# Reading a binder's interface on the flagellar protein FliT, edit by edit

Target, FliT from unclassified Rhodanobacter (possibly one domain of it): MSDSAYAGLQRALDITLQMLAASADGQWQQVAELEAERQPCIRQHGDDQRSRELLTTLHQHNEHLLKRADVAREALERELSQHKYNHRALNVYIASSG

Starting binder, a 76-residue minibinder: MKKKKKKKKKSSKETKKILKIIQDKGSDISLLQLGLMLFQLKIKKFSKGEKDEELDKLIEKYDKEYKKKRKKKKKQ

Co-folded model of the target and the binder:
Amino acid sequence: MSDSAYAGLQRALDITLQMLAASADGQWQQVAELEAERQPCIRQHGDDQRSRELLTTLHQHNEHLLKRADVAREALERELSQHKYNHRALNVYIASSG
Amino acid sequence: MKKKKKKKKKSSKETKKILKIIQDKGSDISLLQLGLMLFQLKIKKFSKGEKDEELDKLIEKYDKEYKKKRKKKKKQ
Repeated sequence: MSDSAYAGLQRALDITLQMLAASADGQWQQVAELEAERQPCIRQHGDDQRSRELLTTLHQHNEHLLKRADVAREALERELSQHKYNHRALNVYIASSG
Repeated sequence: MKKKKKKKKKSSKETKKILKIIQDKGSDISLLQLGLMLFQLKIKKFSKGEKDEELDKLIEKYDKEYKKKRKKKKKQ
């Protein structure tokens, strides 16, 4: 029986859904905290069909998180690159993040 | 204009402060991206039933670094 492995996958999926919700709200610090909780949930290989289906679902959601994080990182890098030429945009950005 | 090196044209207190804020936010996202990538590779490893000692070592290293950083931020 692989119920321990399956339970870990179910926990990982639950955390992943919370990460998706937090990322939609721009709460990247919360996403990072949830990732730390998610990492140890998958320690064993599940051999049954249910475990494979969960792994596929986790893969798809995790790919979505990766794309979203990449967009957020690129947006920050663009803002940094523009600071030399537009100090006013920088001041607005900092004031809004207060 | 998009090809800029992160050279300080002038070392000033204001510029350093602003750069730190942006780098801190970028650093948190970059560490998270690394964690998400490692999780993706772990999923792939388990889906194929493969063993990958190098991946296991990277995951352990990441976990140590993240816990260290998390404790620092919580204490601030």

FliT is best known as a chaperone in bacterial flagellar assembly. The site on it is mostly helical, with a short loop at Arg43, Gln44 and His45. Nonpolar residues such as Trp28, Ile42, Leu55, Leu58, Leu65, Leu66 and Leu80 lie among charged and polar ones, including Glu35, Arg38, Asn62, Asp70 and Arg73. The starting binder met this surface mainly with its first helix, from Leu19 to Phe46. Tyr66, on the second helix, reached the target's Ala32, Glu33 and Ala36.

The structures were computed, and every verdict on binding is a prediction resting on how well a modelled interface scored; nothing was measured. Each variant was compared with the baseline, the best design so far, and replaced it only if it was predicted to do better.

## 1. F46L

This variant's one edit, F46L near the end of the binder's first helix, was predicted to stabilize the complex, and it became the new baseline. Phe46 had packed against the target's Ile42, Arg43, Gln44 and His45, with a backbone hydrogen bond to His45. Leu46 kept Ile42 and His45 and added Leu55, though the binder's Lys42 lost its hydrogen bonds to the backbone of Gln39 and Ile42. The new nonpolar contact with Leu55 may have outweighed those losses.

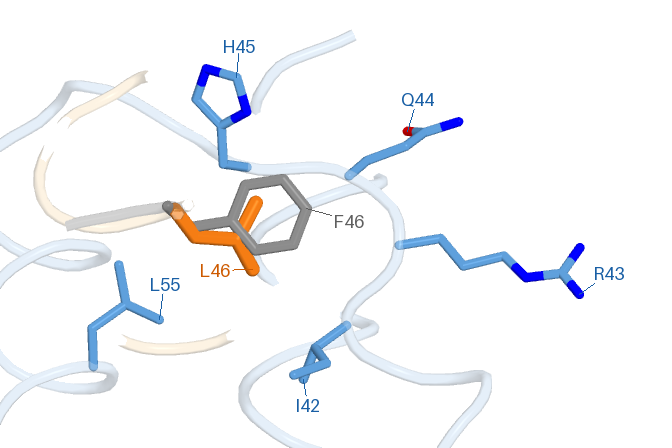
F46L, with the old side chain in gray, the new one in orange and the target's Ile42, Arg43, Gln44, His45 and Leu55 in blue. Throughout, dashed lines are the polar contacts of just the one model drawn; a bond that most other predictions lack is treated as absent in the text.

## 2. K3P, F39A and I43Q

Together, K3P, F39A and I43Q were predicted to strongly destabilize the complex, so the baseline stood. Lys3 sat in a loop without steady target contact. Phe39 had covered the target's Arg38, Gln39, Ile42, Leu58 and Asn62, while Ile43 lay on Leu55, Leu58 and His59. The model could not place this variant reliably, so its new contacts cannot be read. Trimming one nonpolar side chain and making another polar probably weakened the middle of the interface, but the edits were not separated.

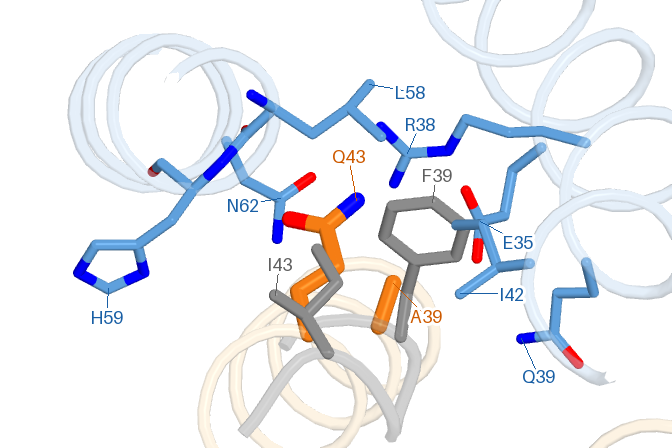
I43Q and F39A, with the target's Glu35, Arg38, Gln39, Ile42, Leu58, His59 and Asn62.

## 3. Q40K

Q40K, on the binder's first helix, was predicted to leave the stability of the complex about where it was, and the baseline was kept. Gln40 had hydrogen-bonded to the target's His59 and Asn62 and packed on His59 and Leu66. Lys40 gave these up for a salt bridge with Glu63, and the binder's Tyr62 gained contact with Glu35. The new charge pairing may roughly have paid for the lost hydrogen bonds.

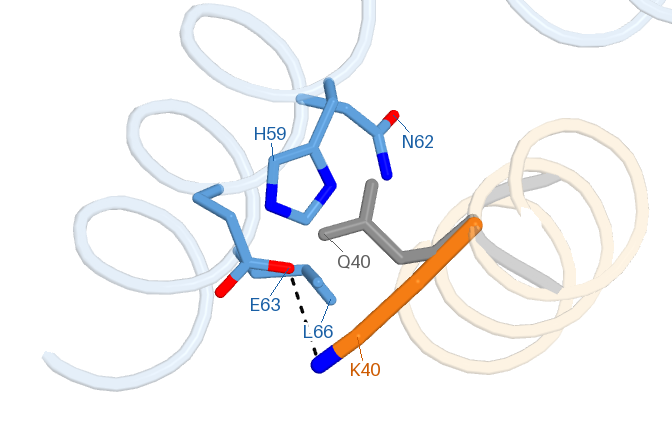
Q40K, with the target's His59, Asn62, Glu63 and Leu66.

## 4. M1I, S30D and L38A

The combination of M1I, S30D and L38A was predicted to destabilize the complex and was not carried forward. Residue 1 had no steady target contact before or after. Ser30 had only grazed the target's Arg73, and Asp30 did no more. Leu38 had lightly touched Gln39; Ala38 did not. The binder also settled in a shifted pose, and its Ile29 lost Ala72. These small changes do not clearly explain the result, nor do they single out one edit.

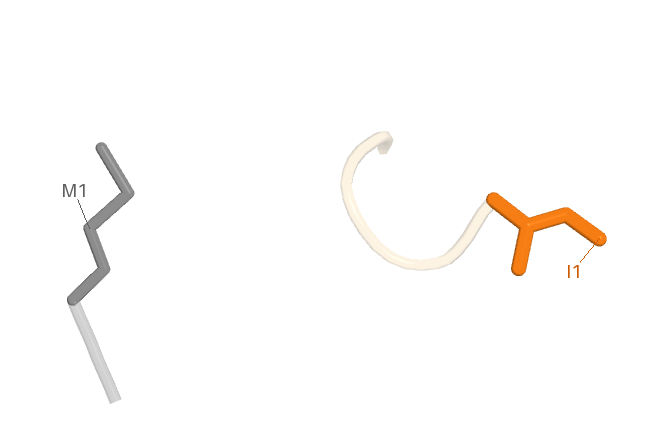
M1I, with the old binder laid onto the new pose; no target residue is close enough to be drawn.

## 5. F39R

F39R, a lone edit in the middle of the first helix, was predicted to strongly destabilize the complex, leaving the baseline in place. Phe39 had spread over the target's Arg38, Gln39, Ile42, Leu58 and Asn62. Arg39 held Gln39 and formed a salt bridge with Glu35, but lost the other four. The pose shifted, and the binder's Lys42 came away from Ile42. One salt bridge apparently could not replace the nonpolar cover that the aromatic ring had given.

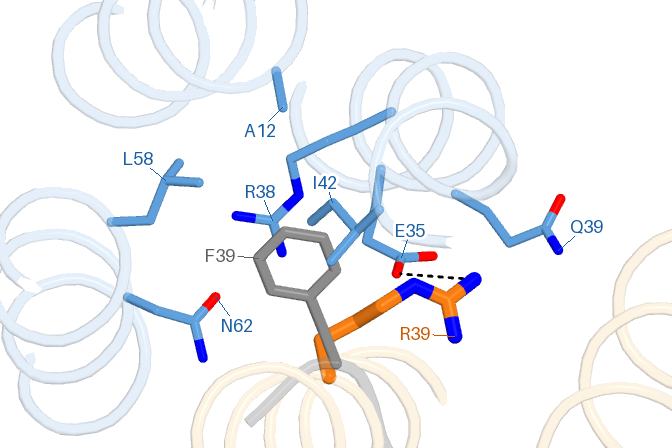
F39R, with the target's Ala12, Glu35, Arg38, Gln39, Ile42, Leu58 and Asn62.

## 6. K3R, I22V and F39M

With K3R, I22V and F39M, the variant was predicted to destabilize the complex, and the baseline did not change. Residue 3 again lacked steady contact. Ile22 had packed on the target's Glu79, Leu80 and His83, whereas Val22 only brushed Leu76 and Leu80. Met39 kept Gln39 and Ile42 but lost Arg38, Leu58 and Asn62; the binder's Tyr62 gained Gln39. Reduced contact at both positions 22 and 39 is a likely cause, in shares that cannot be assigned.

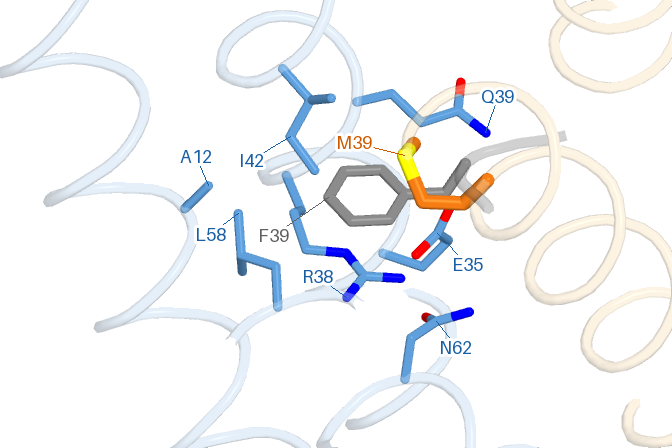
F39M, with the target's Ala12, Glu35, Arg38, Gln39, Ile42, Leu58 and Asn62.

## 7. L36F and I43S

L36F and I43S, tried as a pair, were predicted to strongly destabilize the complex; the baseline remained. Leu36 had packed on the target's Leu65 and Leu66, with a backbone hydrogen bond to Asn62, and Ile43 had covered Leu55, Leu58 and His59. No dependable placement came out of the model, so the new contacts are unknown. Small, polar Ser43 would be expected to suit that nonpolar patch poorly, but the larger Phe36 may also have contributed.

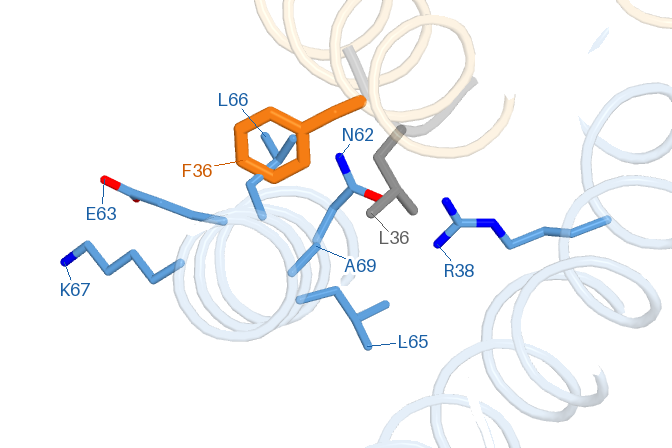
L36F, laid onto the earlier design's pose, with the target's Arg38, Asn62, Glu63, Leu65, Leu66, Lys67 and Ala69.

## 8. K25S, G49A and Y66R

K25S, G49A and Y66R, made together, were predicted to strongly destabilize the complex, and none was kept. Lys25 and Gly49 had made only light contact, with the target's Leu76 and His45 respectively. Tyr66, on the binder's second helix, had packed on Ala32 and Ala36. The variant's placement was again too uncertain to interpret. Replacing an aromatic residue with a charged one beside two alanines may have cost the most, though the edits were not tested apart.

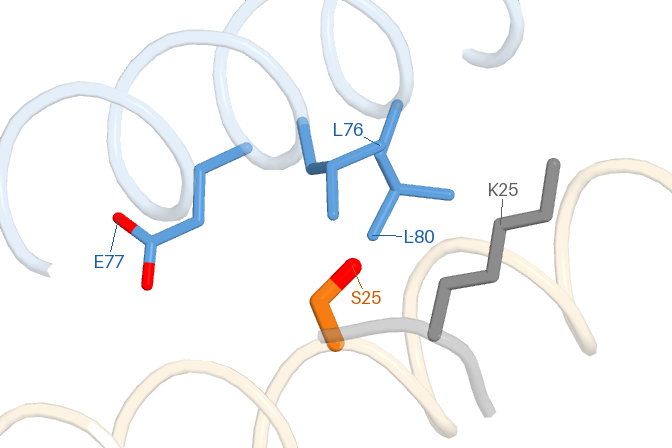
K25S, laid onto the earlier design's pose, with the target's Leu76, Glu77 and Leu80.

## 9. L19H

L19H, toward the start of the interface, was predicted to make little difference to the stability of the complex, so the baseline stayed. Leu19 had packed on the target's His83 and Lys84; His19 packed on Leu80 and Lys84. One neighbor was exchanged for another, which fits a near-even result.

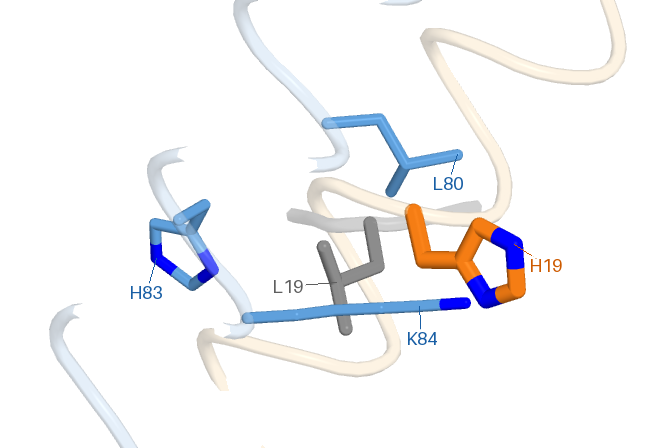
L19H, with the target's Leu80, His83 and Lys84.

## 10. I59A and Y66F

I59A and Y66F, both on the second helix, were together predicted to destabilize the complex, and the baseline held. Ile59 had lightly touched the target's Gln39, a contact Ala59 lost. Phe66 still packed on Ala32 and Ala36, as Tyr66 had. The binder's Phe39 also lost Gln39. Thinner cover around Gln39 may be part of the reason, but an effect of removing tyrosine's polar hydroxyl cannot be ruled out.

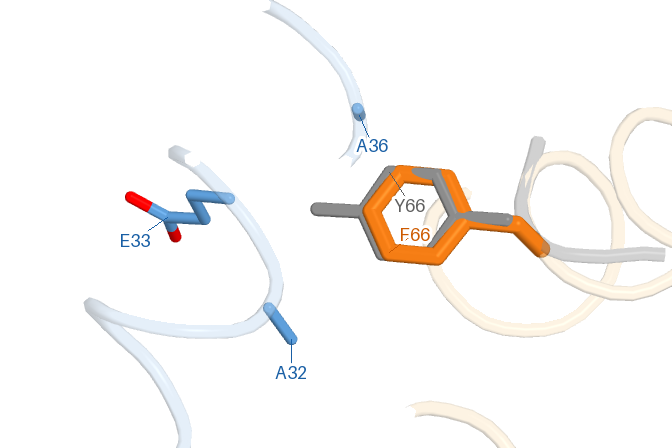
Y66F, with the target's Ala32, Glu33 and Ala36.

## 11. S47L and D63M

S47L and D63M, one on each helix, were together predicted to stabilize the complex, and both entered the new baseline. Ser47 had only skimmed the target's Leu55; Leu47 packed on it and made a backbone hydrogen bond to Arg52. Asp63 had no steady contact, whereas Met63 packed on Ala36 and Gln39. Two nonpolar side chains in place of polar ones probably added useful cover, although their separate contributions are unknown.

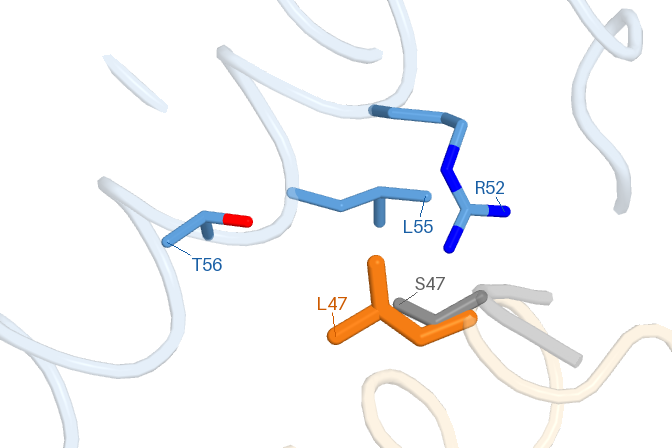
S47L, with the target's Arg52, Leu55 and Thr56.

## 12. G26P and Q33E

G26P and Q33E, both within the first helix, were jointly predicted to destabilize the complex, and the baseline was retained. Residue 26 made no steady contact in either form. Gln33 had packed on the target's Ala69 and hydrogen-bonded to Arg73. Glu33 gained a salt bridge with Arg73 and a hydrogen bond to the backbone of Asp70, but put its negative charge near that of Asp70. The pose shifted, and the binder's Ile29 lost Ala69. Proline disfavors the interior of a helix, so G26P may have offset any gain from Glu33.

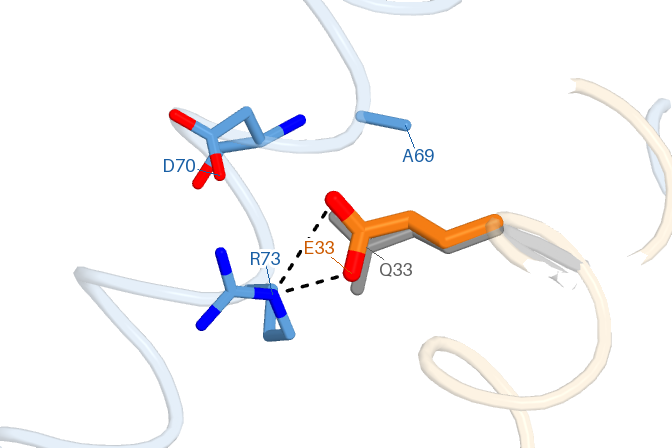
Q33E, with the target's Ala69, Asp70 and Arg73.

## 13. F39I and L47D

The pair F39I and L47D was predicted to strongly destabilize the complex, so the baseline went unchanged. Ile39 kept the target's Gln39 and Ile42 but lost Arg38 and Asn62. Asp47 only grazed Leu55 and lacked the backbone hydrogen bond to Arg52 that Leu47 had made. The binder's Lys42 lost Ile42, while its Tyr62 gained Gln39 and its Lys73 hydrogen-bonded to Gln29. Those gains seemingly did not replace the lost nonpolar cover; how much each edit cost is unresolved.

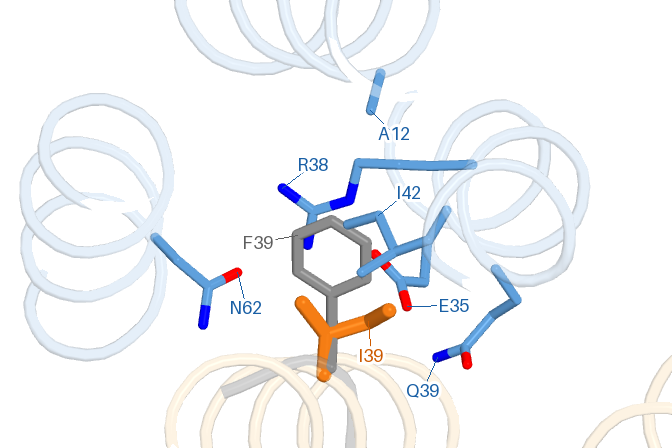
F39I, with the target's Ala12, Glu35, Arg38, Gln39, Ile42 and Asn62.

## 14. L32R, Q33D and L46Y

L32R, Q33D and L46Y were, as a set, predicted to strongly destabilize the complex, and the baseline was left as it was. Leu32 had packed on the target's Trp28, Val31, Ala32 and Glu35; Arg32 kept only Trp28 and Ala32. Asp33 lost the hydrogen bond to Arg73 and barely met Ala69. Tyr46 kept its neighbors and added a hydrogen bond to the backbone of Arg43, and the binder's Lys42 regained its bonds to the backbone of Gln39 and Ile42. Yet the pose shifted, and Ile29 lost Trp28, Ala69 and Ala72. Charge placed in a nonpolar area at position 32 is a plausible cause, but not an isolated one.

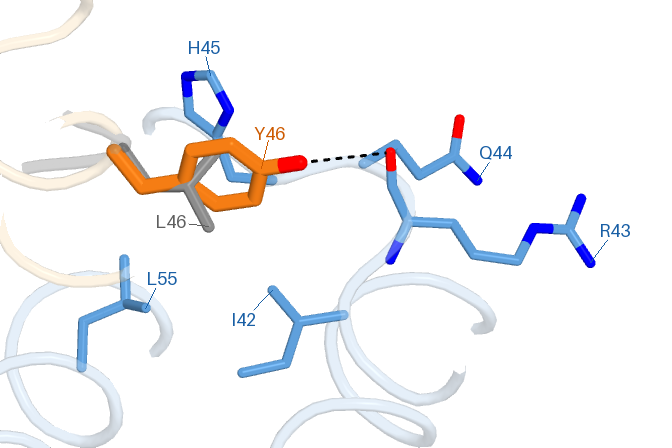
L46Y, with the target's Ile42, Arg43, Gln44, His45 and Leu55.

## 15. L36M

L36M, made alone, was predicted to leave the stability of the complex nearly unchanged, and the baseline kept Leu36. Met36 retained Leu65, Leu66 and the backbone hydrogen bond to Asn62, and it also reached the target's Met19. The binder's Met37 gained Leu66, while its Phe39 lost Asn62. One nonpolar side chain had replaced another, so a similar result is reasonable.

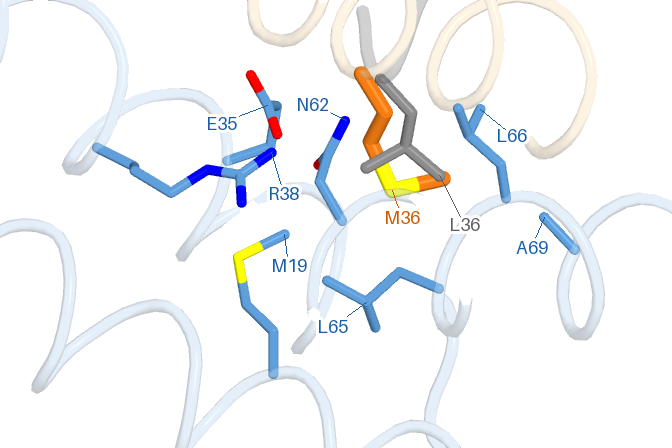
L36M, with the target's Met19, Glu35, Arg38, Asn62, Leu65, Leu66 and Ala69.

## 16. D24E and L36Q

D24E and L36Q were together predicted to destabilize the complex, and the baseline persisted. Residue 24 had no steady contact either way. Gln36 held the same neighbors as Leu36, the target's Leu65 and Leu66, and the same backbone hydrogen bond to Asn62. The binder's Phe39 even gained Leu58, and its Gln40 packed on Asn62. The contact list does not show the cost, but a polar side chain against two leucines is a likely source.

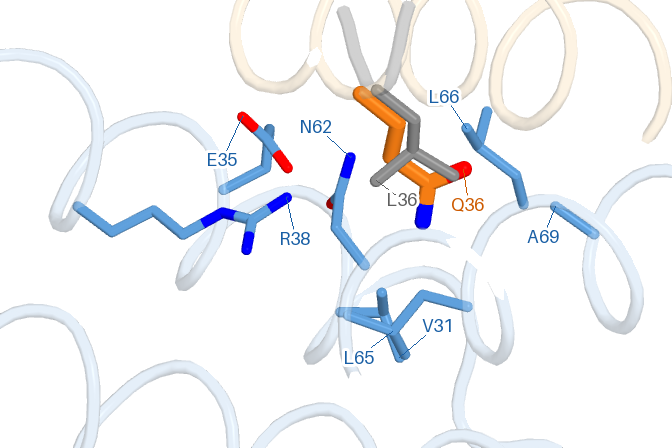
L36Q, with the target's Val31, Glu35, Arg38, Asn62, Leu65, Leu66 and Ala69.

## 17. K42Y

K42Y, by itself, was predicted to destabilize the complex, and Lys42 stayed in the baseline. Both side chains packed on the target's Ile42 and Arg43. The pose shifted, however, and the binder's Ile29 lost Ala69. Beyond that distant loss, the contacts offer little explanation.

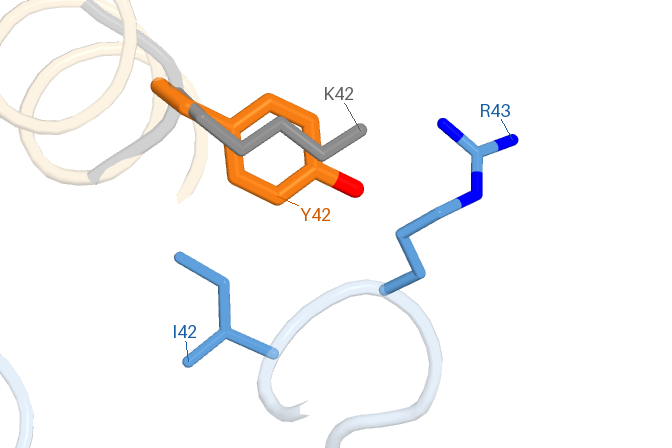
K42Y, with the target's Ile42 and Arg43.

## 18. L36M, I43V and L46H

L36M, I43V and L46H together were predicted to stabilize the complex, and all three passed into the new baseline. Met36 kept its earlier contacts and added the target's Met19 and Glu35. Val43 held Leu55 and His59 but dropped Leu58, which the binder's Phe39 picked up while losing Gln39. His46 still packed on Ile42, His45 and Leu55, and gained hydrogen bonds to His45 and to the backbone of Ile42. Since L36M alone had changed little, those polar contacts may have helped, but I43V and L46H were not separated.

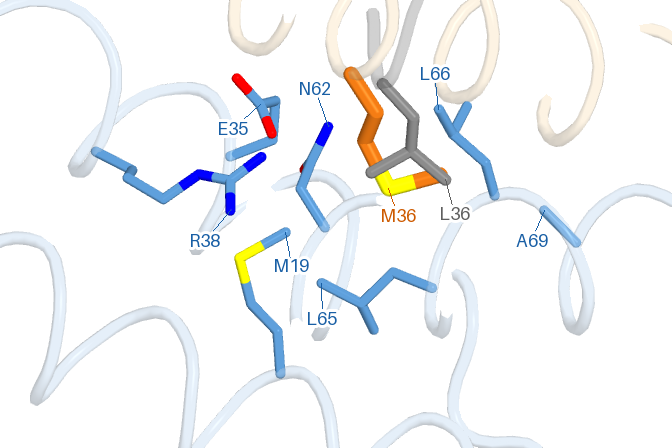
L36M, with the target's Met19, Glu35, Arg38, Asn62, Leu65, Leu66 and Ala69.

## 19. K7E and L32A

K7E and L32A, taken together, were predicted to have almost no effect on the stability of the complex, and neither was adopted. Residue 7 had no steady contact in either form. Ala32 kept the target's Val31 and Ala32 but lost Trp28 and Glu35, and the binder's Met36 also lost Glu35. In partial return, the binder's Asp28 packed on Trp28 and Gln29, and its Leu31 on Ala32. These replacement contacts may have softened the loss of nonpolar bulk.

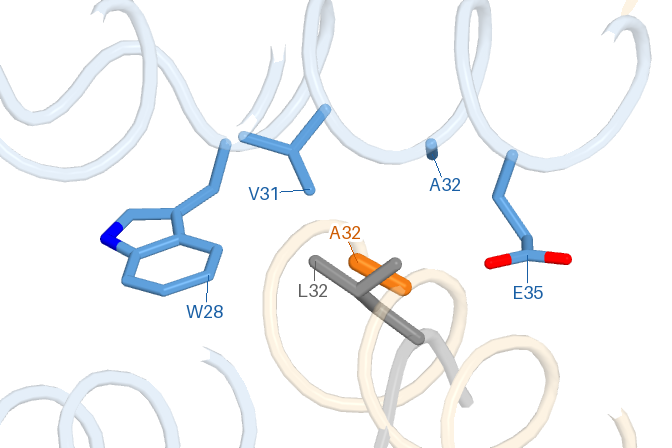
L32A, with the target's Trp28, Val31, Ala32 and Glu35.

## The best design

The best design was the baseline set by L36M, I43V and L46H, which also carried S47L and D63M. It was predicted to be far more stable in complex with the target than the starting binder, and its interface was modelled with confidence.

Final binder: MKKKKKKKKKSSKETKKILKIIQDKGSDISLLQLGMMLFQLKVKKHLKGEKDEELDKLIEKYMKEYKKKRKKKKKQ

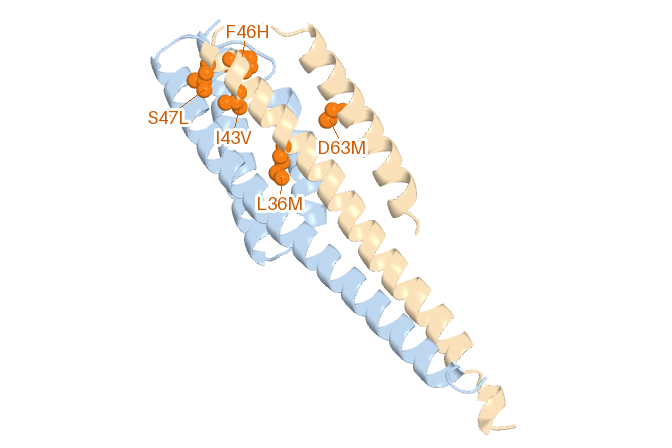
The whole final complex, with the target in pale blue, the binder in pale orange and the side chains that differ from the start as orange spheres.

## What this target wants from a binder

The predictions favor a first helix that lays a nonpolar stripe along the target, with polar groups only where they find partners. Position 39 gave the most consistent signal: Phe39 outdid Ala, Arg, Met and Ile, although only Arg was tested alone. Position 36 favored leucine or methionine against Leu65 and Leu66; glutamine and phenylalanine appeared only in losing combinations. Position 43 favored isoleucine or valine, while serine and glutamine fared badly in company with other edits.

Near the target's loop, position 46 accepted leucine and, in a winning set, histidine, which can pair with polar groups there. Leu47 and Met63 arrived together, so their shared benefit is clearer than either one's own. On the second helix, Tyr66 was the favored choice beside Ala32 and Ala36, with the doubt that both replacements came with other edits.

Some positions were forgiving: 40 took glutamine or lysine, and 19 took leucine or histidine. Leu32 could shrink to alanine, at least alongside K7E, but arginine there belonged to a strongly losing set. Keeping Lys42 was favored over tyrosine. Gln33 is the safer choice near Asp70, since both acidic replacements sat in losing combinations.

What to avoid, then, is trading nonpolar cover for charge in the middle of the helix, even when a salt bridge is on offer, and, more tentatively, placing proline within that helix.